An arginine, long and positively charged, follows two small glycines on a loop of our target, a helix-turn-helix transcriptional regulator from Bdellovibrionota. The binder is a 125-residue nanobody.

Target: MSKIKLQDILKVELKVRKLTLNSLAKECSIPPSVLHGWLHGTLPSAKNLHHVKTLSEHLEISIDKLLFGGRASEQQKLILFQSTFTDGKAQYKVTVEKIN

Starting binder: DVQLVESGGGSVQAGGSLRLSCAASGKTRDIFLIGWFRQAPGKEREGVAAGLWNYDLGYYADSVKGRFTVSLDNAENTVYLQMNSLKPEDTALYYCAAVTKDVDDIFSAEEYDYWGQGTQVTVSS

Backbone model:
Amino acid sequence: MSKIKLQDILKVELKVRKLTLNSLAKECSIPPSVLHGWLHGTLPSAKNLHHVKTLSEHLEISIDKLLFGGRASEQQKLILFQSTFTDGKAQYKVTVEKIN
Amino acid sequence: DVQLVESGGGSVQAGGSLRLSCAASGKTRDIFLIGWFRQAPGKEREGVAAGLWNYDLGYYADSVKGRFTVSLDNAENTVYLQMNSLKPEDTALYYCAAVTKDVDDIFSAEEYDYWGQGTQVTVSS
């Protein structure tokens, strides 16, 4: 089942930006208690959903990615090898696929 | 356990592009982060890119920001590193690595538990 991914993103964003929870709260003007709850697995509520938008804008991460992780590439075929290279004149893409 | 296999390395002239692949197998649902690391001859292994497993969200070292992009194919359990505008200083053995727990520094090789064998990238002038 899909989970809300906000907790995981907050953990990583704090580390990447070298911020404490309180510093991020101050930068976003989000109550520290709201961020603390999210960092520990509390889901956003109707009362604090506007803070999700604020966080999204500050981190420059879309709300879809912030809450649900976005979507990855489509599942299609088993690719054994894929690379792009150039010979100085043209760019080439090589794809090797397993065909069932 | 988690197994990782890199592919897609090769030789390219400066300004060119390459796309690396990292296929994950085993207990892939336990993965928290996937990272891309590189090691040039005579240098220490350095983190260049990382992403949360099953997210379309990447993080980058300053030296590669704007040139490298991480993406994930959930169906194939495969992470890609698209490398554009390559420079000779990008020449290195590139590794993907995985960790199943939270870490203090997403670019610290010492915090990653599972490693691939590496794939060579060579960028000539």

Every complex here is a computer model, and every binding outcome is a prediction drawn from such models. Each mutant is built on the best design so far, the template. Numbering is sequential along each chain. Mutations are always in the binder, and the residues they touch belong to the target.

## Positions 102 and 106

The first mutant changes aspartate 102 to tryptophan and isoleucine 106 to valine, both in CDR3. The starting binder has no reliable pose, so neither has known contacts. The predicted verdict is detrimental. The pose stays uncertain, leaving the decline unexplained.

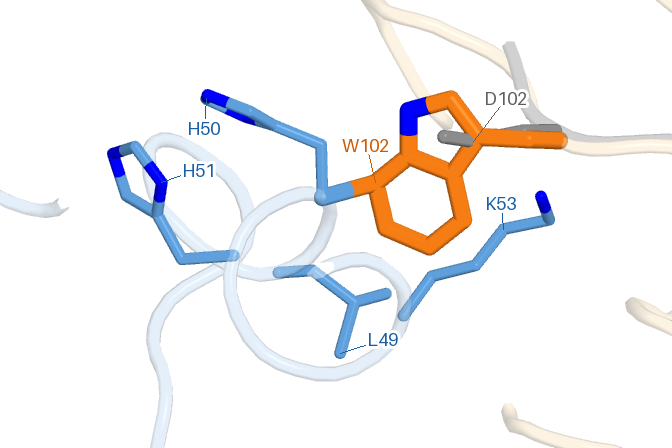
Aspartate 102 to tryptophan near target Leu49, His50, His51 and Lys53, with the old binder laid onto the new pose (old side chain gray, new orange, target blue). These views use one predicted model apiece and draw its polar contacts as dashes; the discussion ignores those that don't recur across predictions.

## Position 102

Changing aspartate 102 to glycine in the same template should make binding weaker. Again there are no trustworthy contacts to explain why.

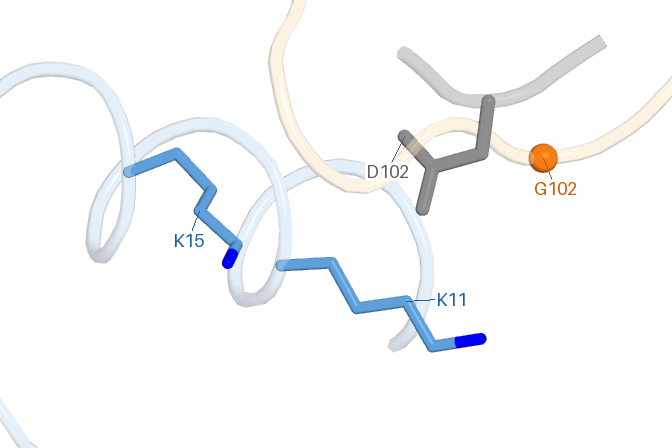
Aspartate 102 to glycine, with target Lys11 and Lys15.

## Positions 29 and 55

Next come arginine 29 to aspartate in CDR1 and tyrosine 55 to threonine in CDR2, still without a starting pose. Computationally, this mutant binds far better and becomes the template. A defined interface appears, with Thr55 resting against Lys5 and Gly69, while Asp29 makes no lasting contact. Threonine may fit where tyrosine is too bulky, or the charge reversal may suit this lysine-rich surface from a distance.

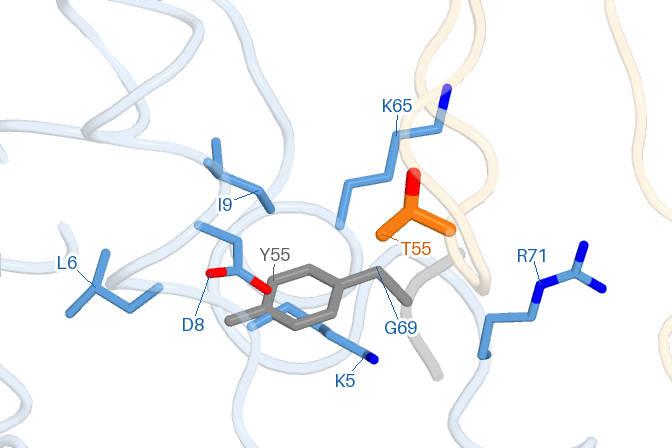
Tyrosine 55 to threonine, with target Lys5, Lys65, Gly69 and Arg71.

## Position 102 again

Aspartate 102, which now lies against Lys11 and forms a salt bridge with Lys15, goes to glutamate. The mutant is predicted to perform on par with the template, which stays. Glu102 pairs with Lys11 and the binder's Asp104 takes over Lys15, while its Val103 loses a backbone hydrogen bond to that lysine. These trades seem to cancel.

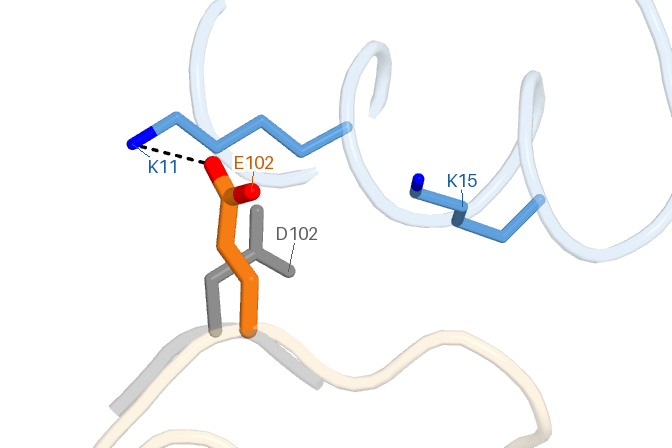
Aspartate 102 to glutamate, with target Lys11 and Lys15.

## Positions 52 and 102

This mutant takes leucine 52 to glycine and aspartate 102 to glycine. The CDR2 leucine sits against Asp8 and Ile9, and the aspartate against Lys11 and Lys15. The pair scores as highly detrimental. No clear pose survives, plausibly because hydrophobic packing and a salt bridge vanish together.

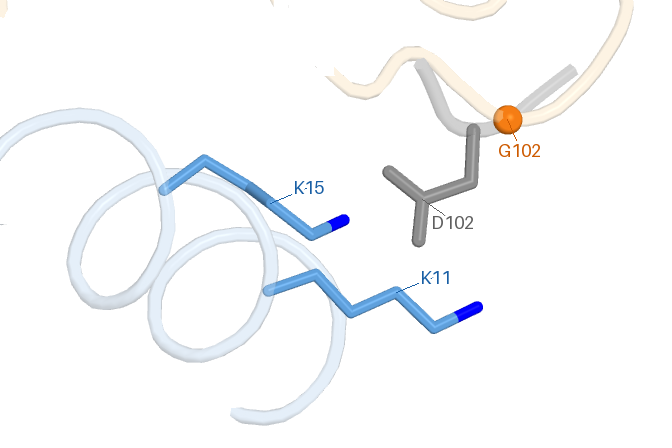
Aspartate 102 to glycine near target Lys11 and Lys15, with the mutant laid onto the template's pose.

## Positions 54 and 59

Asparagine 54 only grazes Lys5 and Arg71, whereas tyrosine 59, also in CDR2, covers Val12, Glu13 and Val16 and hydrogen-bonds to Glu13. Changing asparagine 54 to tyrosine and tyrosine 59 to leucine should make binding much weaker. The pose becomes unreliable. Leucine cannot supply that hydrogen bond, though added bulk at 54 could also be responsible.

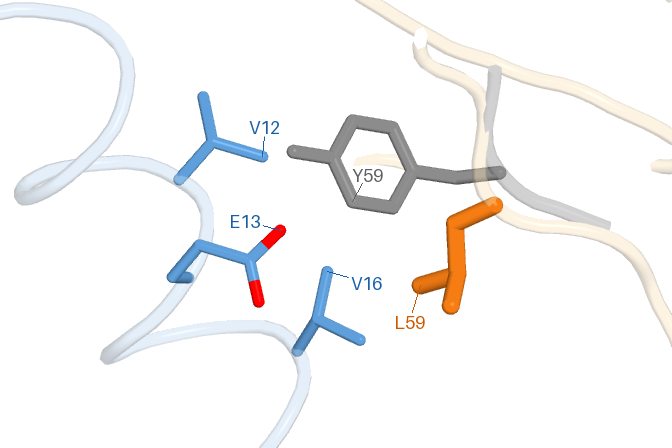
Tyrosine 59 to leucine near target Val12, Glu13 and Val16, with the mutant laid onto the template's pose.

## Position 32

Phenylalanine 32 to aspartate replaces a CDR1 ring that leans on Asp8 and Val12. Modelled binding is far poorer, with no settled pose. The likely cost is twofold: Val12 loses hydrophobic cover, and Asp8 faces another negative charge.

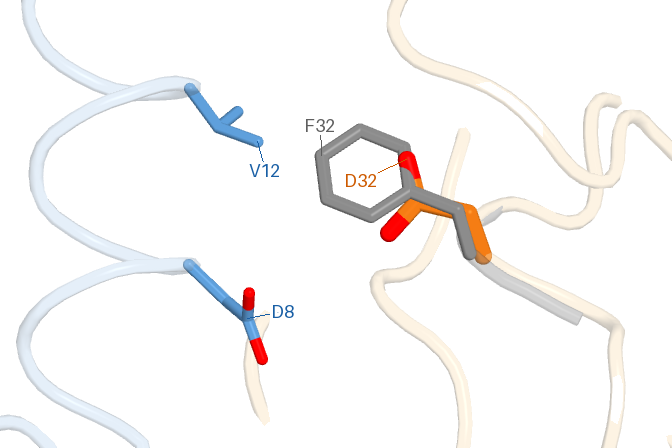
Phenylalanine 32 to aspartate, with target Asp8 and Val12.

## Positions 55 and 56

Here we change threonine 55 to tryptophan and aspartate 56 to tyrosine. The threonine touches Lys5 and Gly69. The aspartate shares a backbone hydrogen bond with Gly69, lies on Gly70 and pairs with Arg71. The mutant is predicted to perform far worse, and its placement is uncertain. Two large rings may crowd the glycine loop, and neither can form the salt bridge.

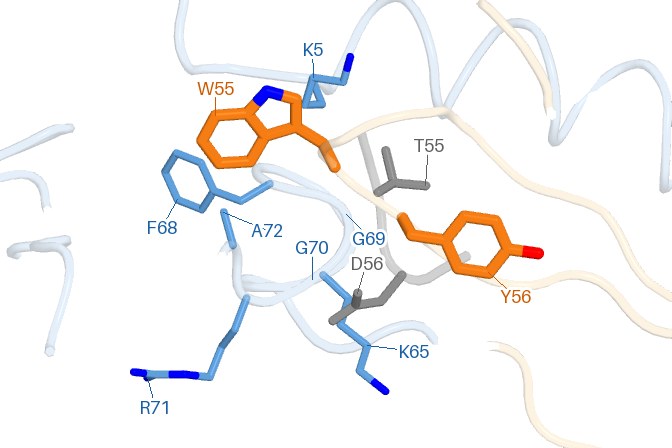
Threonine 55 to tryptophan and aspartate 56 to tyrosine, with target Lys5, Gly69, Gly70 and Arg71.

## Positions 54 and 55

Asparagine 54 to glycine removes a marginal contact, and threonine 55 to tyrosine restores the original ring beside Lys5 and Gly69. The computed verdict is strongly detrimental, with no dependable pose. Every design with an aromatic at 55 has lacked one, which suggests crowding, although glycine could also loosen CDR2.

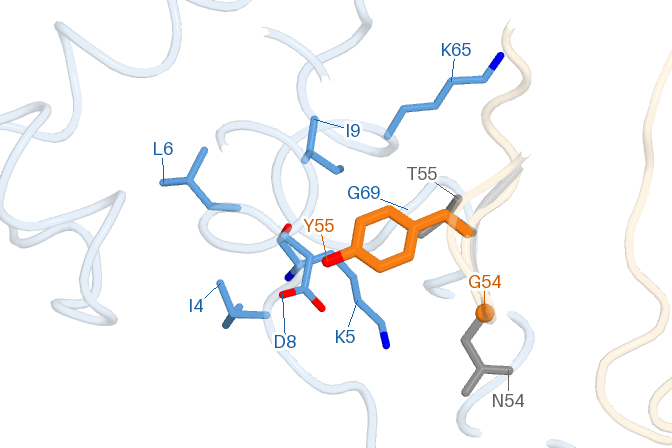
Threonine 55 to tyrosine and asparagine 54 to glycine near target Lys5 and Gly69, with the mutant laid onto the template's pose.

## Positions 54 and 57

Within CDR2, we change asparagine 54 to aspartate, at the fringe of Lys5 and Arg71, and leucine 57 to phenylalanine, against Ile9 and Ile61. The pair should make binding tighter, and both carry forward. Asp54 forms a salt bridge with Lys5, and Phe57 keeps both isoleucines while reaching Lys65 and Gly69. The added charge pair, the broader packing or both may outweigh a contact lost between the binder's Ile106 and the target's Val16.

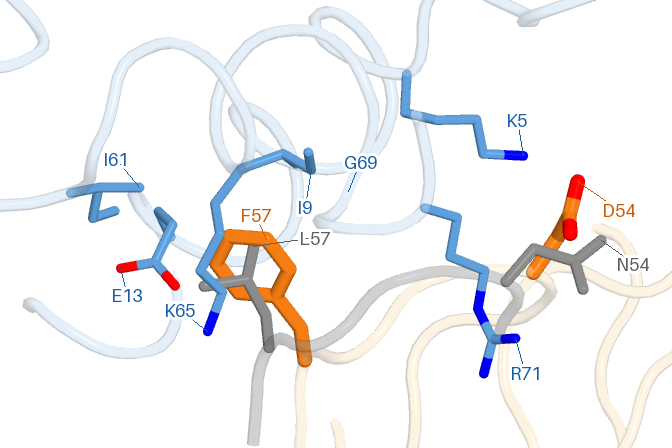
Leucine 57 to phenylalanine and asparagine 54 to aspartate, with target Lys5, Ile9, Ile61 and Lys65.

## Position 52

Leucine 52 to isoleucine reshapes a side chain now touching Asp8, Ile9 and Val12. Computationally, the mutant binds better and becomes the template. Ile52 keeps the two hydrophobic partners and leaves Asp8, while the binder's Trp53 gains a backbone hydrogen bond to Lys5. Branching nearer the backbone may seat the loop more favorably.

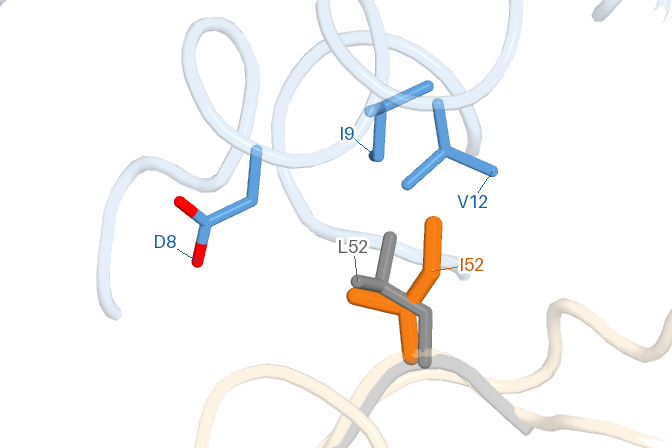
Leucine 52 to isoleucine, with target Asp8, Ile9 and Val12.

## Position 57

Phenylalanine 57 to tryptophan enlarges the ring lying among Ile9, Ile61, Lys65 and Gly69. Predicted performance falls far below the template's. Trp57 hydrogen-bonds to Glu13 but gives up Ile9 and Gly69, and the binder's Asp102 slips off Lys11. The bigger ring probably fits the hydrophobic patch poorly.

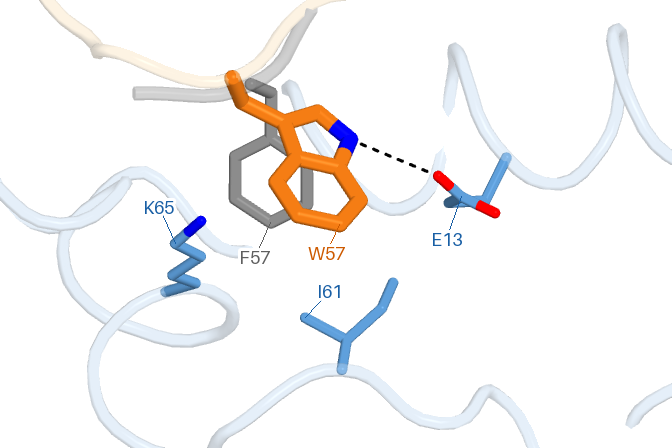
Phenylalanine 57 to tryptophan near target Glu13, Ile61 and Lys65, with the old binder laid onto the new pose.

## Positions 52 and 54

Isoleucine 52 to glycine removes the side chain on Ile9 and Val12. It comes with aspartate 54 to isoleucine, at a position that in this template only brushes Lys3, Lys5 and Arg71. The pair scores as severely detrimental and leaves no clear pose. Both mutants with Gly52 fare this way, suggesting that its packing matters, but neither tests it alone.

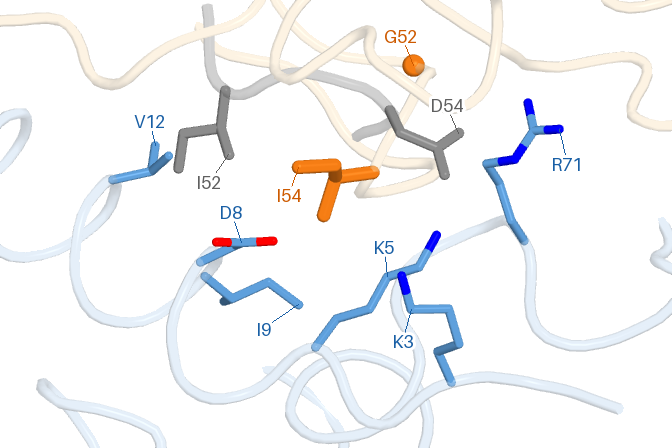
Aspartate 54 to isoleucine and isoleucine 52 to glycine, with target Lys5, Ile9, Val12 and Arg71.

## Position 32 again

The ring at 32 now spans Asp8, Lys11 and Val12. Changing phenylalanine 32 to serine should make binding weaker. Ser32 holds no stable contact, the binder's Trp53 and Val103 lose their backbone hydrogen bonds, and CDR3's salt bridges rearrange. Since a neutral replacement also hurts, the ring's packing itself appears to matter.

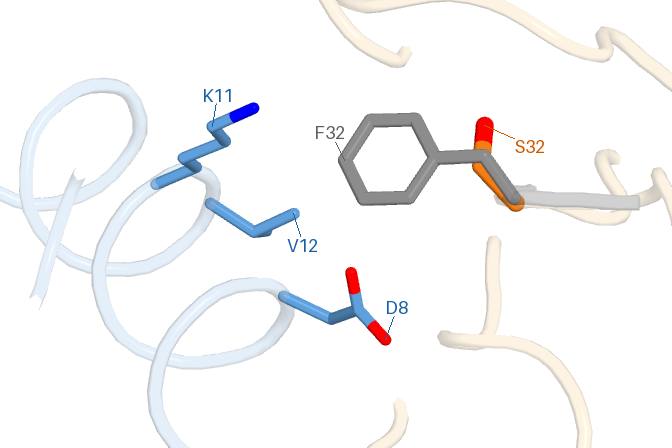
Phenylalanine 32 to serine, with target Asp8, Lys11 and Val12.

## Positions 55 and 56 again

Threonine 55 to serine and aspartate 56 to glycine trim the residues facing Lys5 and the Gly69 to Arg71 stretch. Computed binding is poorer than the template's. Both still touch Gly69, but their contacts with Lys5, Gly70 and Arg71 disappear, which probably explains the drop.

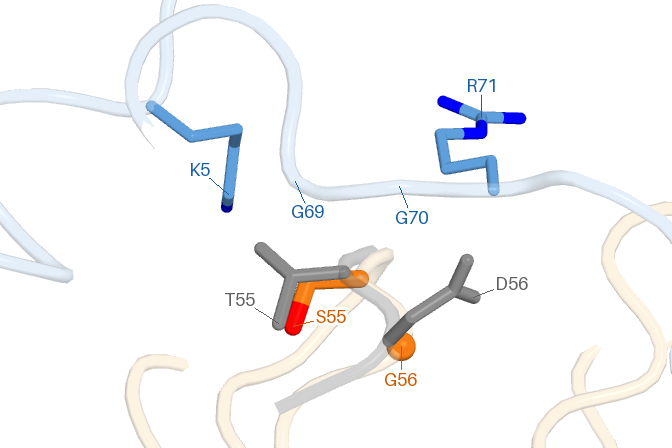
Aspartate 56 to glycine and threonine 55 to serine near target Lys5, Gly69, Gly70 and Arg71, with the old binder laid onto the new pose.

## Charge at 55 and 56

Against those same partners, we try threonine 55 to lysine and aspartate 56 to arginine. The mutant is predicted to perform far worse, and it docks differently. Lys55 reaches Ile4, Ile9 and the backbone of Lys65 and Phe68, while Arg56 pairs with Glu13, uncomfortably near Arg17. Repulsion from Lys5 and Arg71 may drive the move.

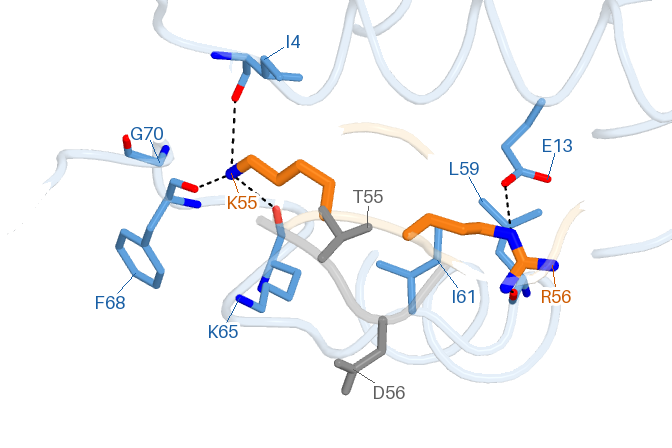
Threonine 55 to lysine and aspartate 56 to arginine near target Ile4, Glu13, Lys65 and Phe68, with the old binder laid onto the new pose.

## Positions 33 and 57

Leucine 33 to methionine alters a CDR1 residue that just skims Val12, and phenylalanine 57 to arginine replaces the ring by Ile9 and Ile61. The predicted verdict is heavily detrimental. The binder shifts, breaking its Asp56 salt bridge to Arg71. Met33 settles on Val12, and Arg57 pairs with Glu13 but leaves Ile9 and sits near Arg17 and Lys65. Lost packing and like charges are plausible causes, though methionine's share is unknown.

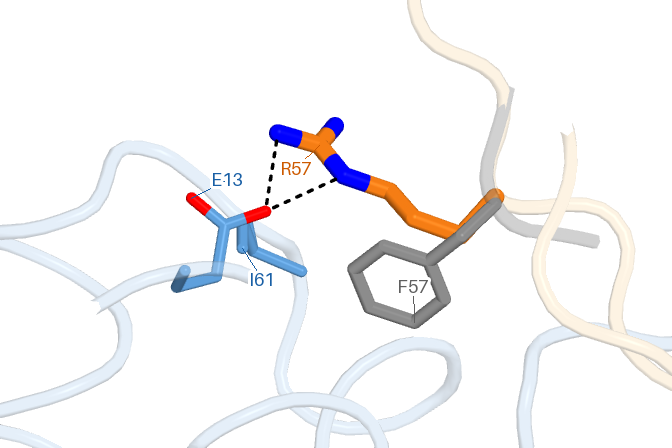
Phenylalanine 57 to arginine near target Glu13 and Ile61, with the old binder laid onto the new pose.

## Position 103

Valine 103 in CDR3 hydrogen-bonds to Lys15 through its backbone. Changing valine 103 to arginine should make binding weaker. Arg103 hardly reaches Lys15, and the binder's Phe32 loses Lys11. A positive side chain near two lysines may push the loop away.

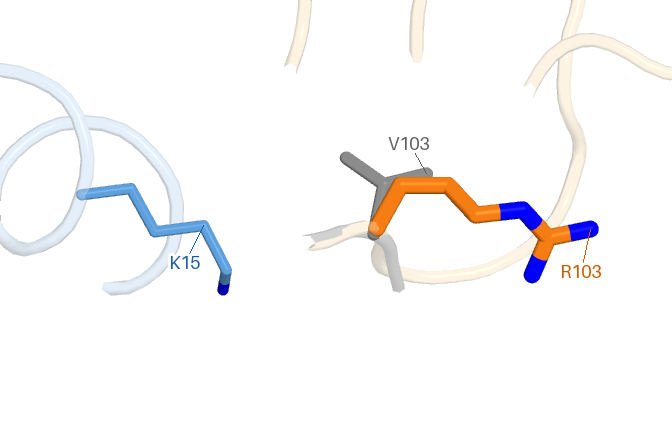
Valine 103 to arginine, with target Lys15.

## What the target wants

The best design carries Asp29, Ile52, Asp54, Thr55 and Phe57. It has a well-defined modelled interface and is predicted to bind far better than the start.

Final binder: DVQLVESGGGSVQAGGSLRLSCAASGKTDDIFLIGWFRQAPGKEREGVAAGIWDTDFGYYADSVKGRFTVSLDNAENTVYLQMNSLKPEDTALYYCAAVTKDVDDIFSAEEYDYWGQGTQVTVSS

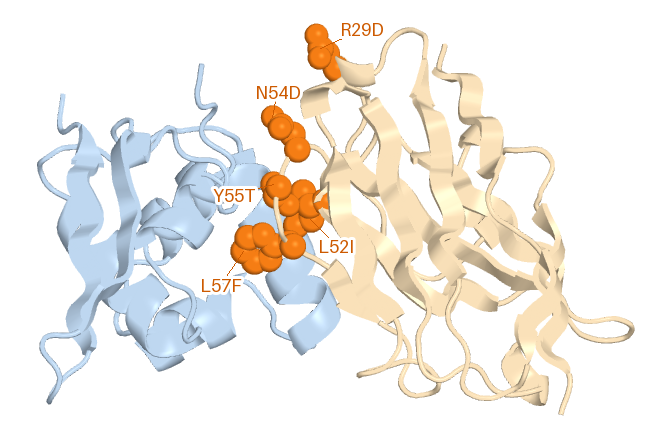
The final complex, with the target pale blue, the binder pale orange and the mutated side chains as orange spheres.

The predictions favor hydrophobic cover over the target's helical Ile9, Val12 and Ile61, supplied by the binder's Phe32, Ile52 and Phe57. Its Tyr59 and Ile106 add to that cover, with the tyrosine also hydrogen-bonding to the target's Glu13.

Around this patch, the models favor acids facing the target's positive charges: Asp56 for Arg71, and aspartate or glutamate at 102 for Lys11 and Lys15. A compact threonine at binder position 55 suits the glycine loop, and the backbones of binder residues 53, 56, 72 and 103 add hydrogen bonds.

The predictions disfavor small polar residues at 32, tryptophan at 57 and arginine at 103. From paired mutations, and so less certainly, they also argue against glycine at 52, aromatics at 55 and positive charges at 55 to 57.